# Editing a nanobody against a TonB family protein

The starting design was a nanobody modelled against a TonB family protein from Mucilaginibacter yixingensis.

Target sequence: MGKAQAIKPAAKVNPKNSFTSVVVMHTRAQFPGGSFAMRQFLSDAGRNSVVAHSQHYSGSVNVYFDVDPQGQPTNFKVLQPGLTAAMSNEAIRILKTMPKFTPASYAGKNKVSHWNTFIKF

Starting binder: QVQLVESVGGLVQPGDSLRLSCAASGPISFFNIFAWFRQVPGKEREFVSHIVPSGRTYYADSVEGRFTISRDSAKRTVYLQMNTLAPEDTAAYYCAAGDFGEDEGKVPEFYESWGQGTLVTVSS

The predicted pose of the binder on its target:
Amino acid sequence: MGKAQAIKPAAKVNPKNSFTSVVVMHTRAQFPGGSFAMRQFLSDAGRNSVVAHSQHYSGSVNVYFDVDPQGQPTNFKVLQPGLTAAMSNEAIRILKTMPKFTPASYAGKNKVSHWNTFIKF
Amino acid sequence: QVQLVESVGGLVQPGDSLRLSCAASGPISFFNIFAWFRQVPGKEREFVSHIVPSGRTYYADSVEGRFTISRDSAKRTVYLQMNTLAPEDTAAYYCAAGDFGEDEGKVPEFYESWGQGTLVTVSS
Repeated sequence: MGKAQAIKPAAKVNPKNSFTSVVVMHTRAQFPGGSFAMRQFLSDAGRNSVVAHSQHYSGSVNVYFDVDPQGQPTNFKVLQPGLTAAMSNEAIRILKTMPKFTPASYAGKNKVSHWNTFIKF
Repeated sequence: QVQLVESVGGLVQPGDSLRLSCAASGPISFFNIFAWFRQVPGKEREFVSHIVPSGRTYYADSVEGRFTISRDSAKRTVYLQMNTLAPEDTAAYYCAAGDFGEDEGKVPEFYESWGQGTLVTVSS
């Protein structure tokens, strides 16, 4: 399970009186249930893939996606070279089945995060 | 649980090279990001480099061009090749692993597993 992270911003203050530092919360995007749950979800999808079975494909496929400020996975891409169209489409299909994430945030504002990861078939 | 163990560091002269390795055991397939950090006593941990599954790499400005991160998935090992070492590189070096956005690797608090650290000393 991920933790909220504090990032100290630059101090801002009336120079004659005092300087105040503000601890800023920076949190990462997270799949529901954290890293373990995400890997189990993707591994289960890869293991159960009828397309991968019919293609006799075994191995990891590098993939990319964004998690937008609402927590939705978007902008899916396959980064693994040399895949058939069927395997590339299957990797994308699996990514599209992911649930909503908790989005990344900084100072209370949700932000997009960019994910470079893999699906094991 | 993922366990990370750094190779033995060393005492070297300015201009020397040194290669660190980080052996991972346990369910390391849970993580997408592996990184190196370093720490001088009394200071906060400083980002050095990280690598993602596609092979893309990221470096702190202070080490870019001199240090190279790489990984060997078959050996479950991450490496840091450190060239042109200077006294300013003297620190404890830590490897770390986590699962998060690829451009957020500079934030040490996002990493879920850490090695015990290994000392690299560059004589002055």

All structures and binding effects here are model predictions, and experiments might show otherwise. Numbering is sequential along each chain, not by an antibody scheme.

Binder N32, V52, P53, S54, E102 and D103 lined the target strand spanning H114 to F118. Binder S29 and F30 met the target helix carrying F36 and R39. In CDR3, D99, F100, F110 and E112 gathered around the target's loop residue R28. This design was the first reference, the running best against which edits were compared.

## Trial 1

F31I+N32Q+E102P+F110Y changed two loops. F31 had grazed target F118, N32 and E102 had hydrogen-bonded to the target strand's backbone, and F110 had covered target H26 to R28. The predicted effect was strongly negative, and no reliable pose emerged. Proline lacks a backbone NH and may have disrupted strand pairing, though no edit was isolated.

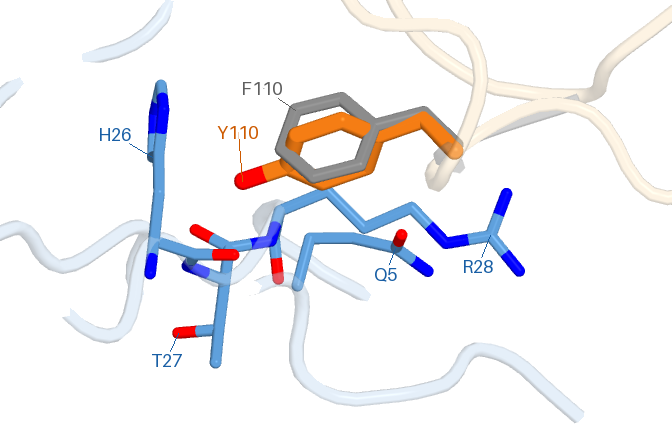
F110Y laid onto the reference pose near target Q5, H26, T27 and R28, with the old side chain gray, the new orange and target residues blue. Throughout, dashed lines are the polar contacts of just the one model drawn; some don't hold up in repeat predictions, and the text doesn't count them.

## Trial 2

E102M replaced a glutamate that paired backbones with target H114 and hydrogen-bonded to target N116. The variant was predicted to bind more weakly. Methionine kept the pairing and reached target Y64 but gave up N116, while binder P53 lost target N62 and F118. The new packing apparently did not repay these losses.

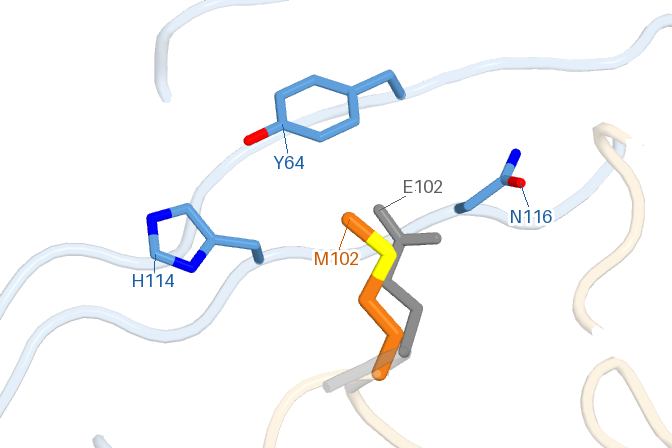
E102M with target Y64, H114 and N116.

## Trial 3

In N32H+E109N+F110E+E112Q, only E109 had lacked a steady partner. N32 had engaged target N116 and T117, while F110 and E112 had held target R28. The combination was predicted to diminish binding sharply and could not be placed confidently. Removing both an aromatic ring and a salt bridge from that arginine plausibly contributed.

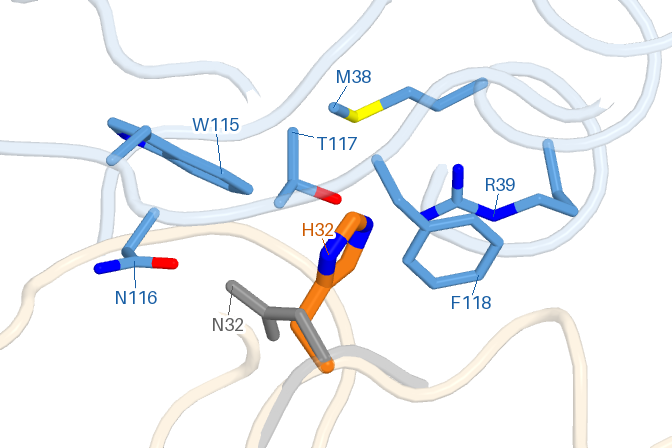
N32H overlaid on the reference pose, with target M38, R39 and W115 to F118.

## Trial 4

S29F+F30N+E102P+V107H altered the two CDR1 residues at the target helix, the partner of target H114 and a valine brushing target H26. A much weaker binder was expected, and its pose was uncertain. Proline was again a suspect, as was a polar residue facing target F36.

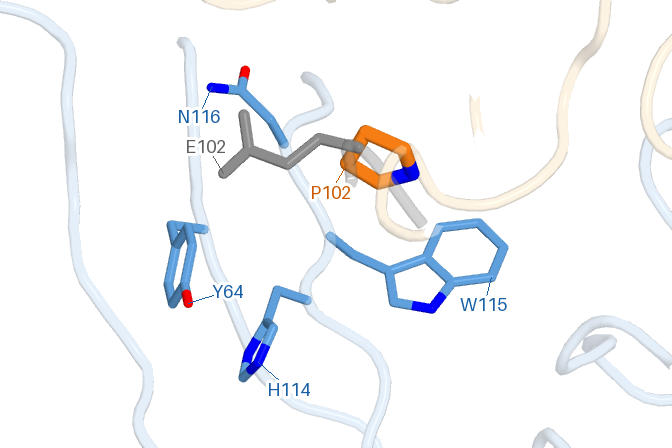
E102P overlaid on the reference pose, with target Y64 and H114 to N116.

## Trial 5

E104Y replaced a glutamate lightly touching target H26, R28, A104 and S113. It was predicted to be severely damaging. Tyrosine rested against target A104 and S113 and hydrogen-bonded to the backbone of target V112. These gains did not explain the result, but losing negative charge near target R28 might.

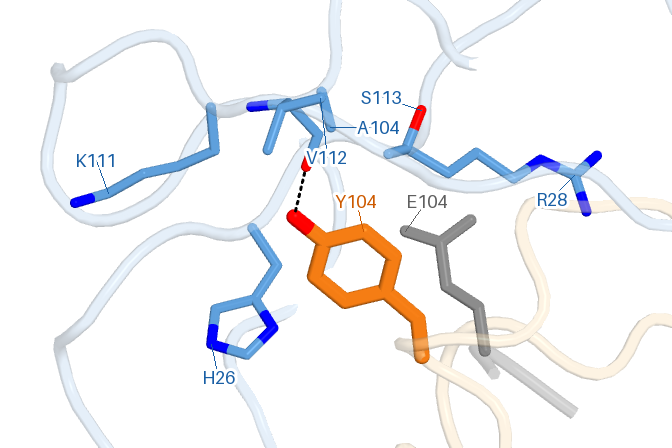
E104Y with target H26, R28, A104 and K111 to S113.

## Trial 6

N32Q+P53W+E109G+F110Q changed two residues on the target strand, the unengaged E109 and the ring over target H26 to R28. The predicted effect was heavily negative, with no dependable pose. Tryptophan may have crowded the strand, or glutamine may have covered the loop poorly.

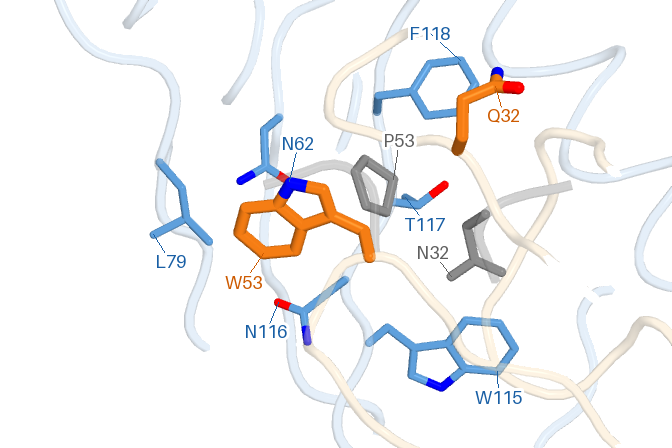
P53W and N32Q with target N62, L79 and W115 to F118.

## Trial 7

S29D replaced a CDR1 serine whose backbone hydrogen-bonded to target R39. The edit was predicted to boost binding and entered the reference. The pose shifted, leaving D29 only skimming that arginine and binder F30 no longer packed against it. The contacts offered no clear explanation, although an acid may suit this basic neighborhood.

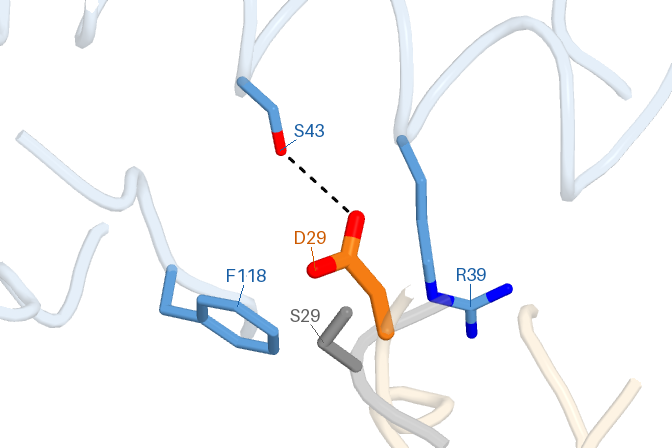
S29D with target R39, S43 and F118.

## Trial 8

E104N shortened and neutralized the glutamate lying loosely beside target H26 to R28, A104 and S113. The variant was predicted to bind far more weakly. Asparagine hydrogen-bonded to target H26, but the pose moved and binder E102 lost target N116. With two very different neutral replacements faring badly, the charge seemed important.

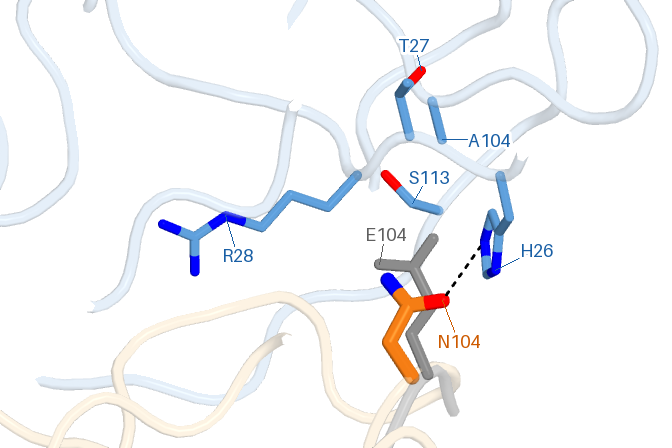
E104N with target H26, T27, R28, A104 and S113.

## Trial 9

F30V shrank a residue that now engaged target R39 through a backbone hydrogen bond. The predicted effect was positive, and the reference became S29D+F30V. In a shifted pose, valine sat against target S35 and F36, and binder P27 also reached F36. Binder D29 regained the backbone bond to target R39 and met target F118, although binder D99 lost a salt bridge to R39. The smaller hydrophobic group probably let CDR1 settle against the helix.

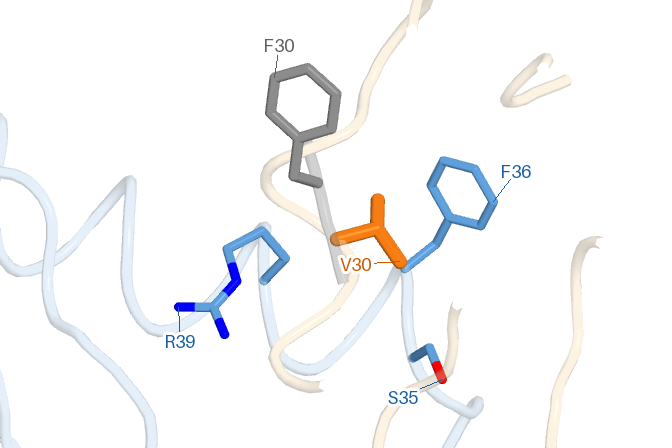
F30V with target S35, F36 and R39, the old binder laid onto the new pose.

## Trial 10

V30D+G101T+D103Y+K106V replaced the valine against the target helix, two residues grazing target H114 and a lysine resting on target A4. Predicted binding diminished greatly, and the placement was unresolved. A charge against target F36 or loss of the lysine's reach could have contributed.

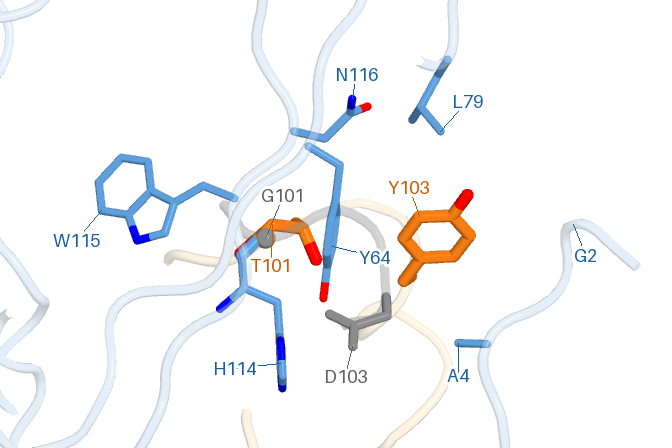
G101T and D103Y with target G2, A4, Y64, L79 and H114 to N116.

## Trial 11

D99Q lengthened and neutralized a residue that hydrogen-bonded to target R28 and S35 and leaned on target W115. The variant was expected to be a weaker binder. Glutamine reached target M38 and R39, but its backbone no longer bonded to R28, and binder E102 lost its hydrogen bond to target N116. The shifted pose may have cost more than the added reach returned.

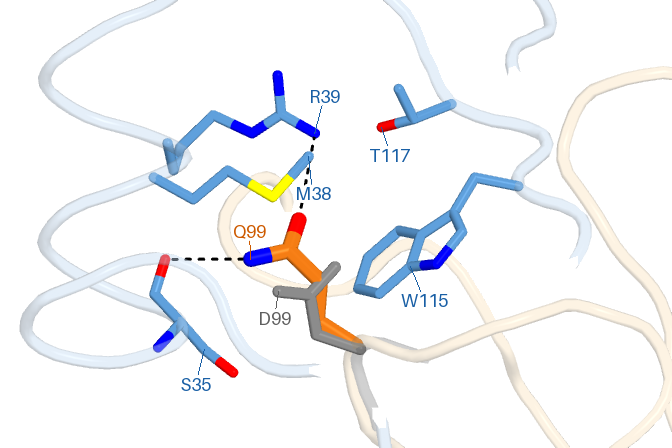
D99Q with target S35, M38, R39, W115 and T117.

## Trial 12

P27F+D29M+P53S+E112K exchanged prolines lying on target F36 and the target strand, plus acids salt-bridged to target K120 and R28. Together they were predicted to be very damaging. S53 hydrogen-bonded to target T117, but CDR1 lost much of its helix contact and K112 sat close to target R28. Lost salt bridges and charge repulsion were likely contributors.

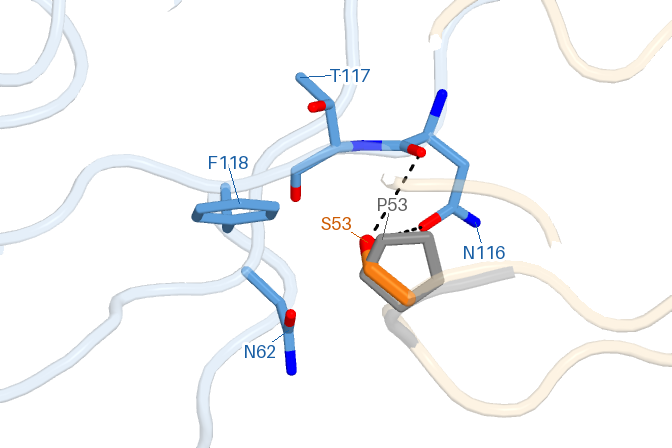
P53S with target N62, N116, T117 and F118.

## Trial 13

F110I removed the ring spanning target H26, T27 and R28. Much weaker binding was predicted. Isoleucine still touched H26 and R28 but lost T27 and the backbone bond to R28 as the pose moved. A broad, flat side chain seemed to fit this loop better than a branched one.

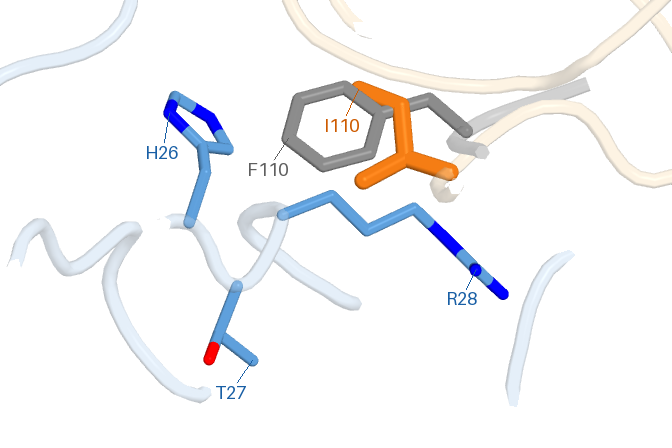
F110I with target H26, T27 and R28.

## Trial 14

K106T shortened the CDR3 residue touching target A4. Its predicted effect was large and negative. Threonine found no steady partner, binder D99 lost target R28 and W115, and binder E102 stopped packing against target H114. The long lysine may have helped position the whole loop.

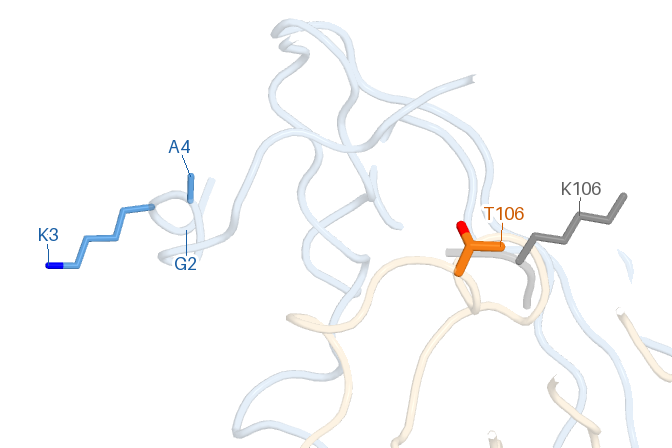
K106T with target G2, K3 and A4.

## Trial 15

D99Q+F100M+E102I+V107Y reworked CDR3. D99 and F100 had engaged target R28, E102 had held target H114 and N116, and V107 had brushed target I7 and H26. The variant was predicted to bind more tightly and became the reference.

In the shifted pose, Q99 kept the backbone bond to target R28 while lying against target S35, M38 and W115. M100 made only glancing contacts. I102 preserved the strand pairing and added target W115, and Y107 both packed against and hydrogen-bonded to target H26. Binder E104 now engaged target R28, A29 and S113. Fuller coverage of these surfaces probably helped, but no single edit could be credited. D99Q had been unfavorable alone, so its companions either changed its effect or outweighed it.

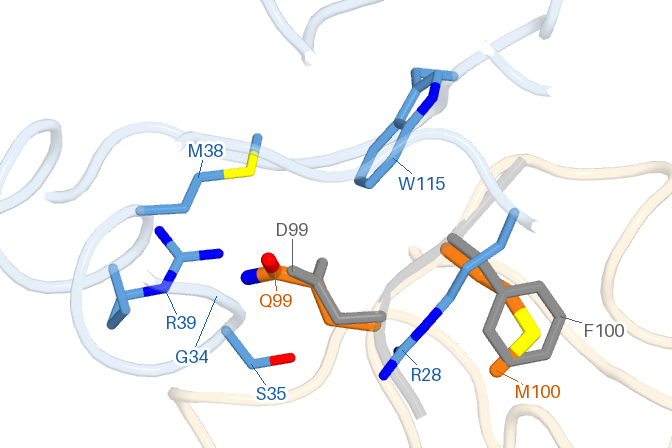
D99Q and F100M with target R28, G34, S35, M38, R39 and W115.

## Trial 16

V52A trimmed a CDR2 side chain resting on target N116. It was predicted to be tolerated, with essentially no change, and the reference kept valine. Alanine maintained the contact despite a pose shift, suggesting that the extra methyl groups added little.

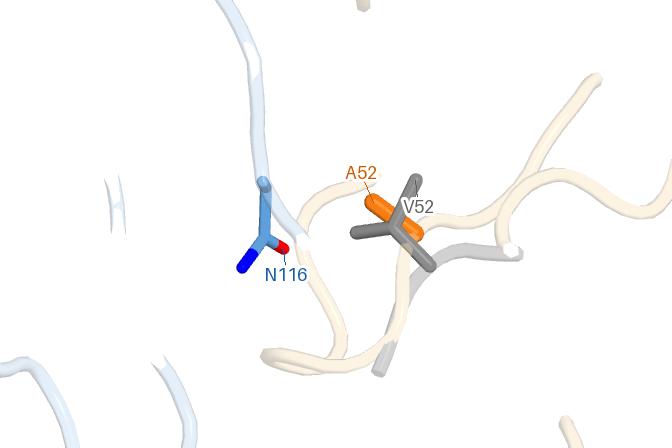
V52A with target N116.

## What the predictions favor

The best design was S29D+F30V+D99Q+F100M+E102I+V107Y. It had a confidently modelled interface and was expected to be a far stronger binder than the start.

Final binder: QVQLVESVGGLVQPGDSLRLSCAASGPIDVFNIFAWFRQVPGKEREFVSHIVPSGRTYYADSVEGRFTISRDSAKRTVYLQMNTLAPEDTAAYYCAAGQMGIDEGKYPEFYESWGQGTLVTVSS

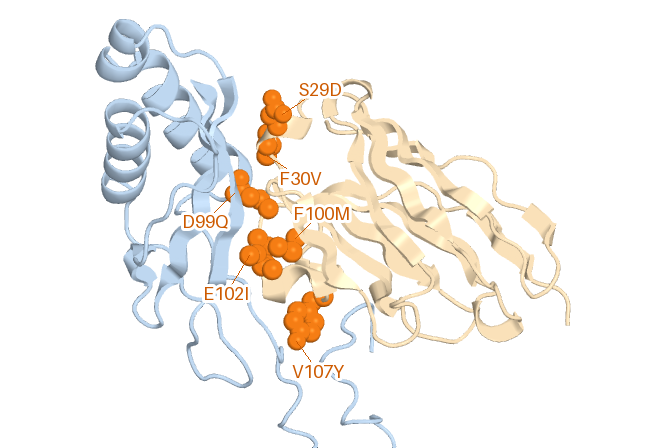
The final complex, with the target pale blue, the binder pale orange and side chains differing from the start as orange spheres.

At the target's H26 to R28 loop, the predictions favored an aromatic ring at binder position 110 and acids at 104 and probably 112, with Y107 adding contact as part of a combination. Along the target strand, they favored hydrogen bonds from binder N32 and S54, packing by P53 and backbone pairing at 102, where isoleucine fitted within that same combination. Valine or alanine sufficed at 52. Near the target helix, they favored an acid at binder 29 and a compact hydrophobic residue at 30.

The predictions argued against neutralizing binder E104, shortening K106, removing the F110 ring, or making E102M or D99Q alone. Less certainly, since these came only in groups, they disfavored proline at 102, polar residues at 30 and a positive charge facing target R28.